The starting design is a 72-residue helical minibinder aimed at ATP synthase subunit delta from Zetaproteobacteria. All structures and binding outcomes described here come from computation, not measurement.

Target: MSTSQISRRYARALFDLIQEGADLRGDLEKVAAVVATDEVADFLASPEYPAELKKQVIVKSAGGVSSEVDRLVALLADRGKASLLSEIHSFVEEMLHQAESELEADVVVATAMDPALQEKLSAALTASTGKKVRLNVSEDNSILGGMVIRIGDRKIDYSLRAKLNGLRRTLAA

Starting binder: DRREKKRRLKREFREILKELKKEGKPTKHINQRLQELLVEWLDLAGGSNIPEPFELYKEFYEIPEKIAEKQQ

Structure prediction before any mutation:
Amino acid sequence: MSTSQISRRYARALFDLIQEGADLRGDLEKVAAVVATDEVADFLASPEYPAELKKQVIVKSAGGVSSEVDRLVALLADRGKASLLSEIHSFVEEMLHQAESELEADVVVATAMDPALQEKLSAALTASTGKKVRLNVSEDNSILGGMVIRIGDRKIDYSLRAKLNGLRRTLAA
Amino acid sequence: DRREKKRRLKREFREILKELKKEGKPTKHINQRLQELLVEWLDLAGGSNIPEPFELYKEFYEIPEKIAEKQQ
Repeated sequence: MSTSQISRRYARALFDLIQEGADLRGDLEKVAAVVATDEVADFLASPEYPAELKKQVIVKSAGGVSSEVDRLVALLADRGKASLLSEIHSFVEEMLHQAESELEADVVVATAMDPALQEKLSAALTASTGKKVRLNVSEDNSILGGMVIRIGDRKIDYSLRAKLNGLRRTLAA
Repeated sequence: DRREKKRRLKREFREILKELKKEGKPTKHINQRLQELLVEWLDLAGGSNIPEPFELYKEFYEIPEKIAEKQQ
């Protein structure tokens, strides 16, 4: 198993605990910052030092941590993997950012859209995508009516223009 | 239930498309109503798979002809 695969396993477990309400994020950031320095990274890479000393240096340099993060650091130090704390934190932050990220939806309409209807559209797209959707609404009368929605890599074209263009092509052939 | 909501929405789409055909152009009222119906349709679809709207819009083939006539 690669070091990245190991780090992702630890990160997933920590992410799940944070999502369940564990207050680990601040302490994890502190230990990740400690192990990211060149001096500490060199120290952790050396086989000359016992795992207990490596754990104590990390935790003391971080200014103390919760018992759960203390146990994580001890476990990784025992396995010679305390340097993974920086990568583990990066993956946890990536997972948290992805869980909190919004999708932007570009919505083109021919006529101004009521704010209340915009809220309903945002909710409908949130239900469809599983992520909170923020709307960027613009007017373009050339679509004649309906709407065109671009969200993520999808395009939903419910415009009257699209129907007219399809008919013209059929008739011209 | 969902089936009845879907049938109601299809009727309302047909009604507004008939109005569009009669007017020959997409008035402000028609566009506002179309927005409401499309939002409600998207909400009803609810999942990742948004149904093909072709059946709802089959009367569109008559509407583009009317719009082209009015644009002349």

The binder lays its second helix across a largely nonpolar surface. Its N31 and Q35 hydrogen-bond to the target's T111, while its L34, L38, V39 and L42 cover a patch that includes the target's L117, L121, G146, M147 and Y158. Farther along the binder, Y57, F60 and P64 meet the target's last helix, between L160 and L167. Every swap below is in the binder.

## Variant 1

Q: What do V39F, I50V and P64V do to the starting design?

A: The variant ranks far worse, with no reliable pose. V39, on helix 2, had nestled against the target's L117, K120 and L121, where a phenyl ring may be too bulky. The loop residues I50 and P64 also had nonpolar contacts, so the cause is not isolated.

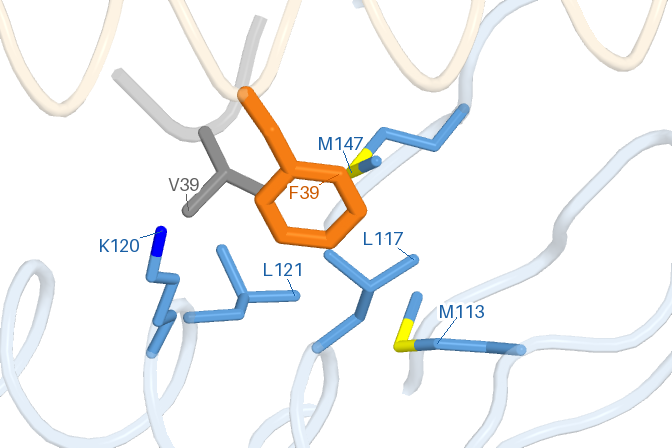
V39F is shown near the target's L117, K120 and L121, with the old side chain gray, the new one orange and target residues blue. In every panel, a dashed line is a polar contact in that particular model; the text goes by what most predictions agree on, which may be fewer bonds.

## Variant 2

Q: How does the starting design respond to F60I, Y61F and E65Q?

A: The set is predicted to be neutral and is not kept. On helix 3, position 60 gives up the target's L160 and K163, while F61 gains the target's L167. One nonpolar contact may offset the other. Position 65 loses only a faint touch.

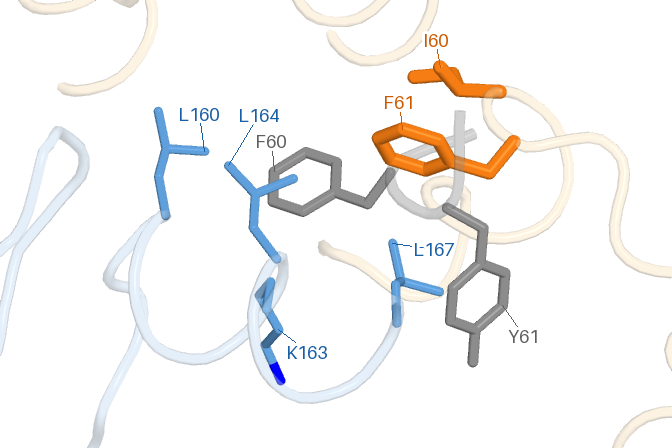
Y61F and F60I are shown with the target's L160, K163, L164 and L167.

## Variant 3

Q: What happens with Q35R, F60L and Y61L?

A: The variant is predicted to bind far more weakly, and no dependable complex emerges. Q35 had hydrogen-bonded to the target's T111 backbone while lying against M113 and M147. A longer, charged arginine probably suits that partly nonpolar niche poorly, though helix 3 also loses aromatic rings.

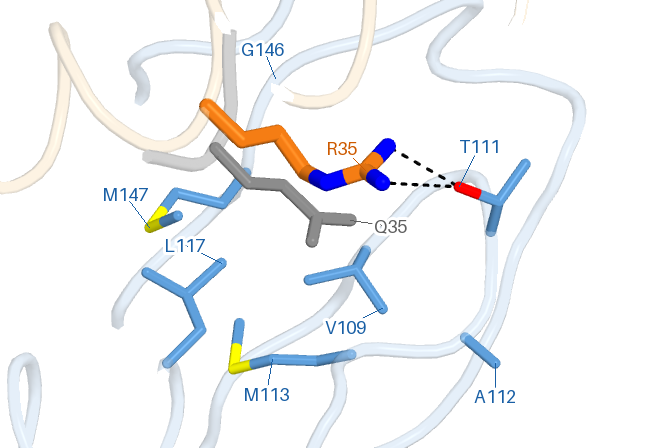
Q35R is shown with the target's T111, M113 and M147.

## Variant 4

Q: How do Q35W, E36T and D43M, all on helix 2, fare?

A: They are predicted to be strongly deleterious, leaving the binder's placement uncertain. Tryptophan puts a large, rigid ring where glutamine reached the target's backbone, and threonine may be too short to reach the target's L117 as E36 did. D43 had only grazed the target.

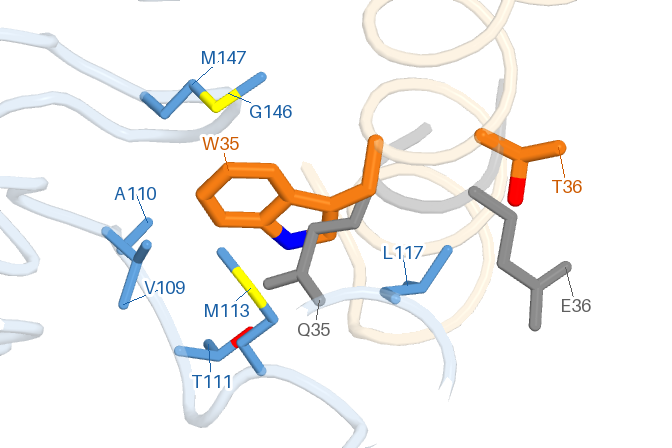
Q35W and E36T are shown with the target's T111, M113, L117 and M147.

## Variant 5

Q: What follows from P26L, Q35S and L42Q?

A: This variant is far inferior by the score and has no trustworthy pose. Serine is polar but probably too short for Q35's job. L42Q places an amide where leucine lay against the target's Y158, and P26L alters the loop beside the target's L144.

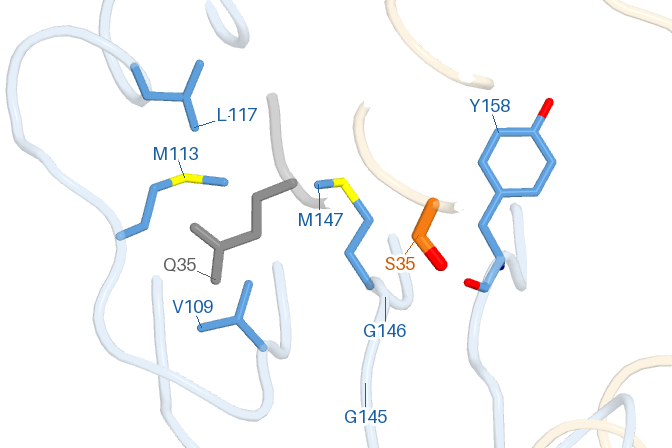
Q35S is shown near the target's M113 and M147, with the variant laid onto the earlier design's pose.

## Variant 6

Q: What is the effect of L34M, Q35M and G47D?

A: The variant ranks worse. M35 rests against the target's V109, T111, M113 and M147 but cannot make glutamine's hydrogen bond. M34 merely brushes the target's G145 and G146, where leucine sat firmly on G146 and L160; position 47 stays peripheral.

The binder shifts, and its N31 loses a hydrogen bond to the target's L144 backbone. New contacts, including a salt bridge from binder E52 to target K163, apparently do not compensate.

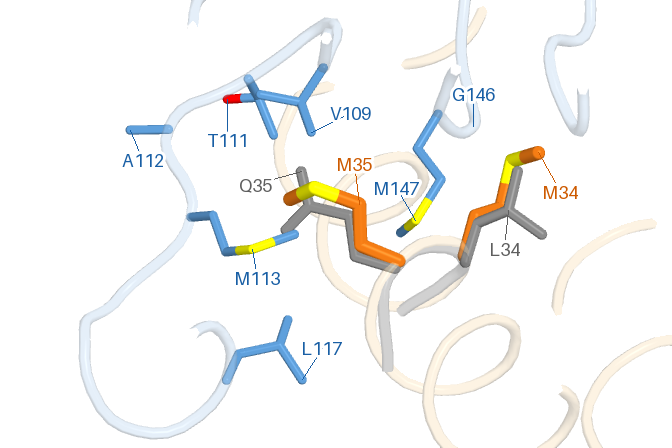
Q35M and L34M are shown with the target's V109, T111, M113, G146 and M147.

## Variant 7

Q: Where do L34E, Q35K and V39A leave the design?

A: It is predicted to bind far worse, without a credible pose. Charges at 34 and 35 would be costly to bury against the target's G146, L160 and M147, and alanine would fill less of the space by the target's L117 and L121.

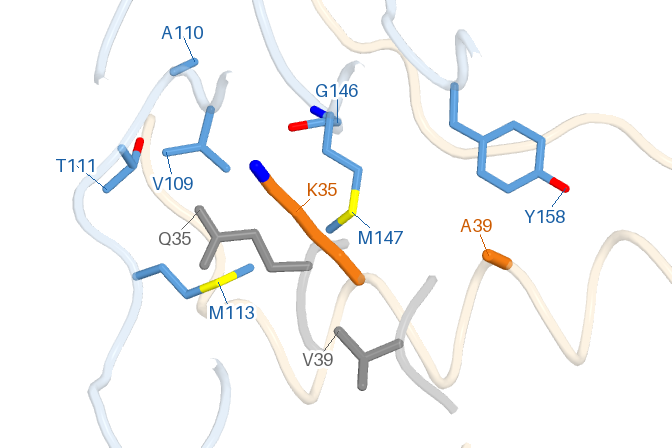
Q35K and V39A are shown with target residues including T111, M113 and M147, with the variant laid onto the earlier design's pose.

## Variant 8

Q: What about P26V, V39N and G46A?

A: The variant ranks far worse and cannot be placed with confidence. Asparagine is near valine in size but polar, a likely mismatch for the target's L117 and L121. Replacing proline and glycine could also reshape the binder's loops.

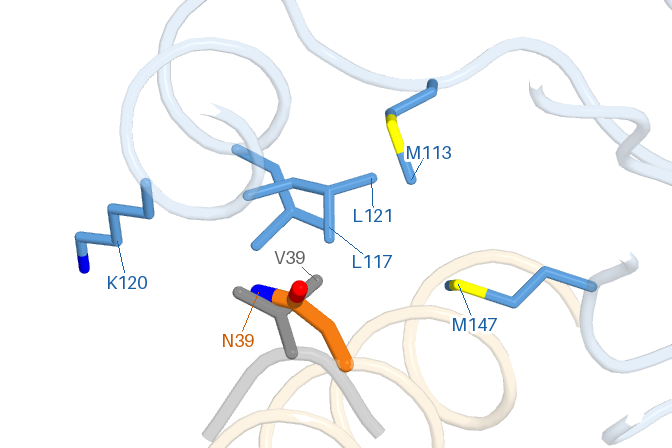
V39N is shown near the target's L117, K120 and L121, with the variant laid onto the earlier design's pose.

## Variant 9

Q: How do L20D, K28H and P64L compare with the starting design?

A: They are predicted to be strongly deleterious. On helix 1, aspartate drops L20's contact with the target's L160. L64 reaches L160 instead, but leaves the target's L164 and L167, and binder P26 parts from target L144. Position 28 stays marginal. The combined loss of nonpolar contact is a plausible cause.

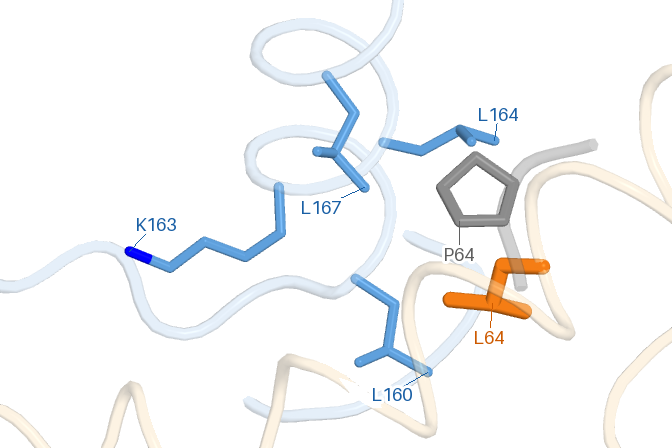
P64L is shown with the target's L160, L164 and L167.

## Variant 10

Q: What comes of L34Q, L42Y and G46Y?

A: Predicted binding is far weaker, and no pose is convincing. Glutamine brings a polar group to the target's G146 and L160. The tyrosines add bulk, perhaps more than fits where L42 met the target's Y158.

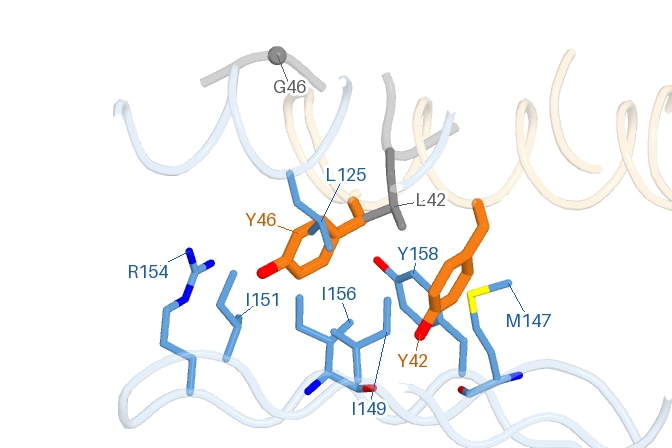
L42Y and G46Y are shown near the target's L125, I156 and Y158, with the variant laid onto the earlier design's pose.

## Variant 11

Q: What do the loop swaps G47A, S48A and I50V do?

A: The variant ranks about the same, so the starting design remains the best design so far. Positions 47 and 48 had only skimmed the target's S128. The shorter V50 loosens its contact with the target's I156, and binder L34 loses target G146. Since I50V is tolerated here, it is unlikely to explain variant 1 alone.

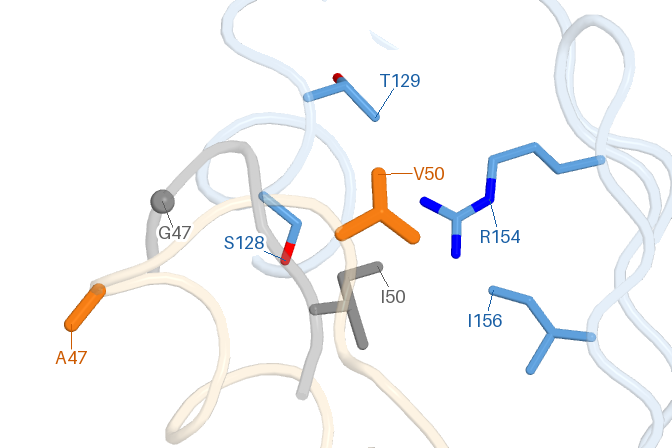
I50V and G47A are shown with the target's S128 and I156, with the old binder laid onto the new pose.

## Variant 12

Q: How does the design fare with L42I, F54R and A68E?

A: It is predicted to bind better and becomes the best design so far, carrying all three swaps forward. I42 keeps the target's Y158 and adds A124. The binder's K21, W41 and I50 gain the target's L171, Y158 and L125, respectively, while its L20 loses L160.

Isoleucine's branched, nonpolar shape may suit this spot better than the glutamine or tyrosine tried earlier. Positions 54 and 68 make no lasting target contact before or after, but could act indirectly, so L42I cannot take sole credit.

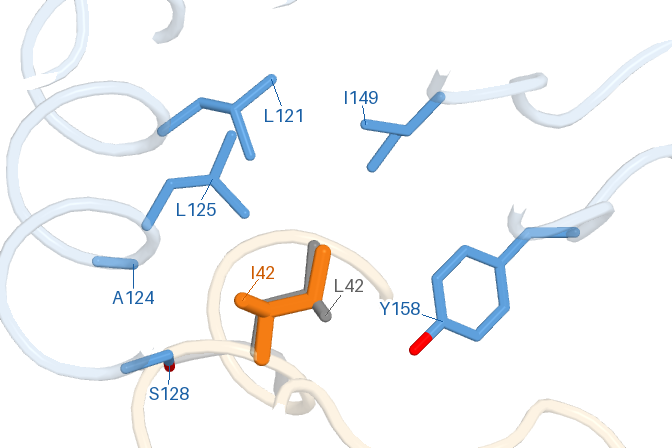
L42I is shown with the target's A124, L125 and Y158.

## Variant 13

Q: What do P26M, N31S and A45N do to this new best design so far?

A: The ranking is essentially unchanged, and the swaps are not kept. M26 still lies against the target's L144. S31 gives up the hydrogen bond to the L144 backbone but makes one to the target's T111, perhaps an even trade. Position 45 loses only a slight contact.

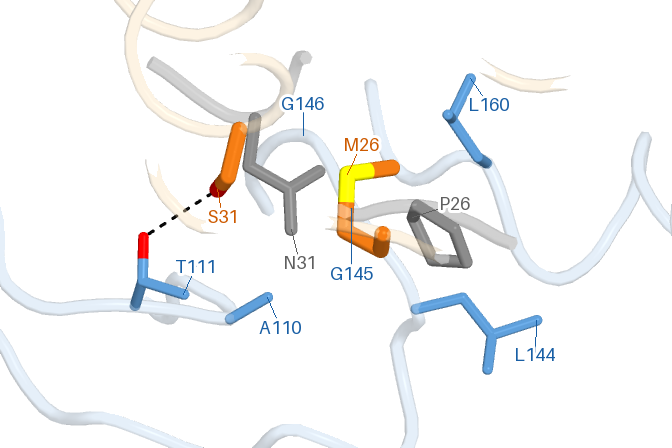
N31S and P26M are shown with the target's T111 and L144.

## Variant 14

Q: What is the result of P51V, I67T and E68K?

A: The variant is inferior by the score. The backbone of P51 had hydrogen-bonded to the target's Y158, which V51 only grazes, and binder Y57 loses its hydrogen bond to the Y158 backbone. Proline's rigidity may have held this loop in place. Positions 67 and 68 remain off the interface.

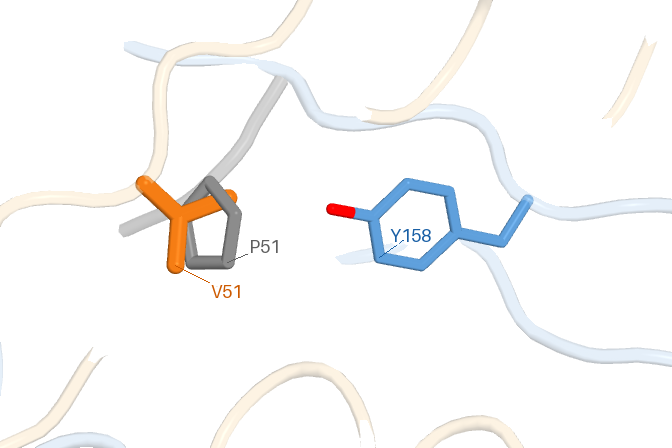
P51V is shown with the target's Y158.

## Variant 15

Q: How do L34P, V39A and Y57P turn out?

A: They rank far worse, with no reliable docking arrangement. Proline lacks a backbone NH and probably disrupts helices 2 and 3. The swaps also remove L34 from the target's G146 and L160, take Y57 from its Y158 and K163, and shrink the side chain facing its L117.

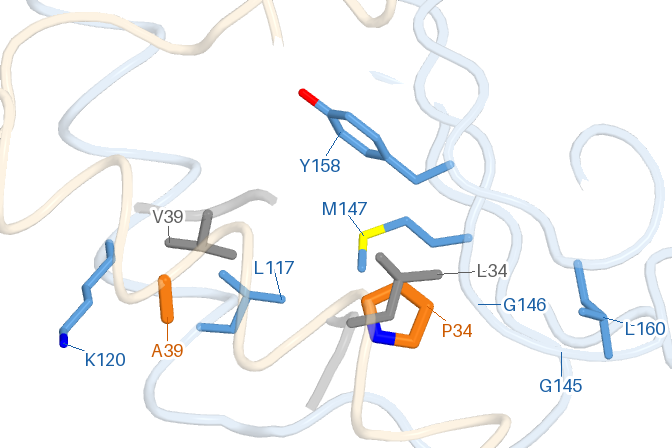
V39A and L34P are shown with the target's L117, K120, G146 and L160.

## Variant 16

Q: What happens with Q35G, N49F and Y61Q?

A: The variant is predicted to bind far more weakly, and its pose is unresolved. Glycine removes the side chain that bonded to the target's T111 backbone and tends to destabilize helices. N49 had been peripheral, while Y61 had hydrogen-bonded to the target's K163. The individual effects cannot be separated here.

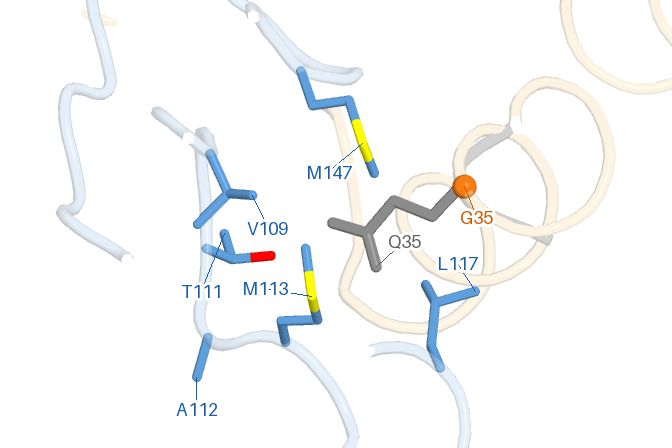
Q35G is shown with the target's T111, M113 and M147.

## Variant 17

Q: What do L34F, W41R and P64E bring?

A: The set is predicted to be deleterious, and the binder shifts. F34 lies over the target's G145 and G146 but loses L160. R41 abandons the target's Y158, which tryptophan had covered, and E64 makes only faint contact with the target's R71. Binder I50 also loses target L125, so reduced nonpolar burial is a likely reason.

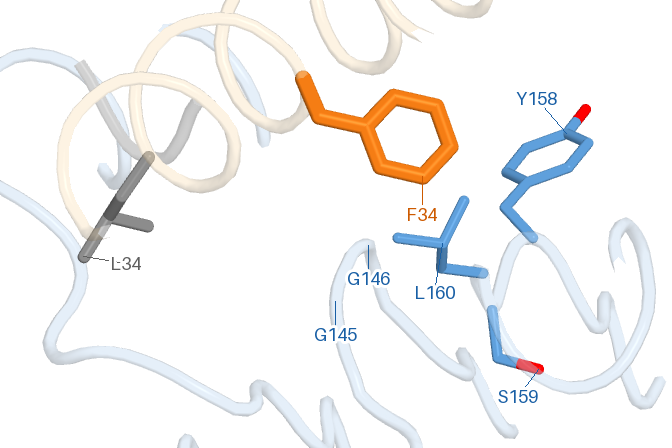
L34F is shown with the target's G145, G146 and L160, with the old binder laid onto the new pose.

## Variant 18

Q: What is the effect of S48D, I50L and Y61Q?

A: The variant is predicted to bind more tightly, and all three swaps are kept. The pose shifts. Position 48, formerly skimming the target's S128 and T129, now hydrogen-bonds through its backbone to the target's Y158. Position 50 leaves the target's L125, T129 and I156 for a backbone hydrogen bond to K163, which binder N49 also bonds to. Position 61 moves from the target's K163 to L171.

The binder's F13 and L20 gain contacts, while its G47 and P51 lose hydrogen bonds. Because the new bonds at 48 and 50 use backbone atoms, the benefit may come from repositioning the loop. Y61Q also appeared in variant 16, suggesting that it was not the sole cause of that drop.

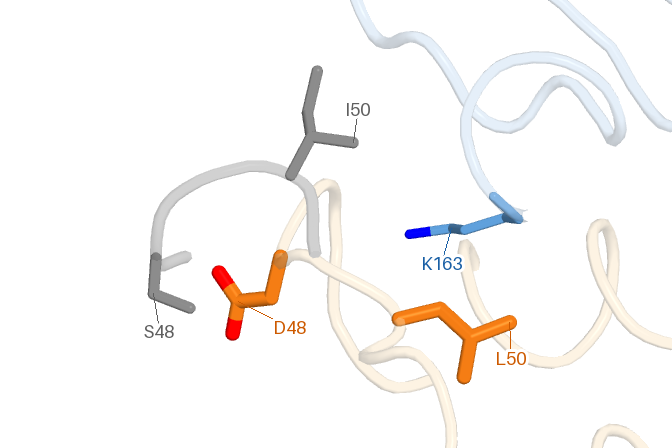
I50L and S48D are shown with the target's K163, with the old binder laid onto the new pose.

## The best design

Variant 18 is the best overall, carrying L42I, S48D, I50L, F54R, Y61Q and A68E. It ranks far better than the starting design, and its interface is predicted with confidence.

Final binder: DRREKKRRLKREFREILKELKKEGKPTKHINQRLQELLVEWIDLAGGDNLPEPRELYKEFQEIPEKIEEKQQ

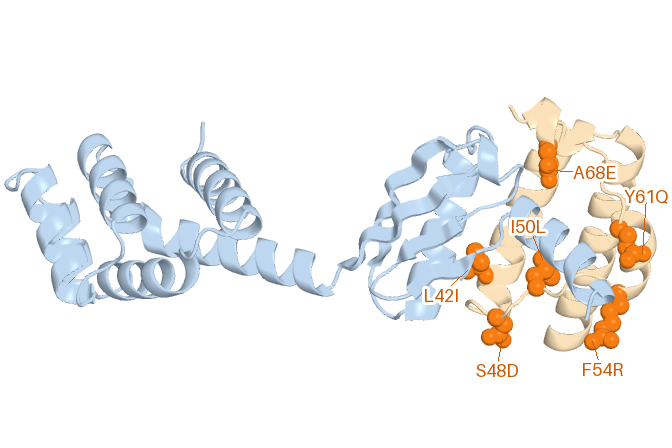
The whole final complex is shown with the target pale blue, the binder pale orange and the side chains that differ from the start as orange spheres.

## What this target wants

The predictions favor an intact binder helix 2, with leucine at 34 against the target's G146 and L160, glutamine at 35 bonding to its T111 backbone, and valine at 39 against its L117 and L121. Every variant altering these positions ranks worse, though always with other swaps present. The binder's L38, W41 and I42 supply nonpolar cover around the target's Y158, and a small polar residue at 31 provides a hydrogen bond.

They also favor a binder loop at 48 to 50 that hydrogen-bonds to the target's Y158 and K163, with proline retained at 51. The binder's L20, Y57, F60 and I63 present nonpolar or aromatic surfaces to the target's last helix.

The changes to avoid, by these predictions, are charge or a different size at 34 and 35, a bulkier, smaller or polar residue at 39, glutamine or tyrosine at 42, charge at 20 or 41, and proline within the contacting helices.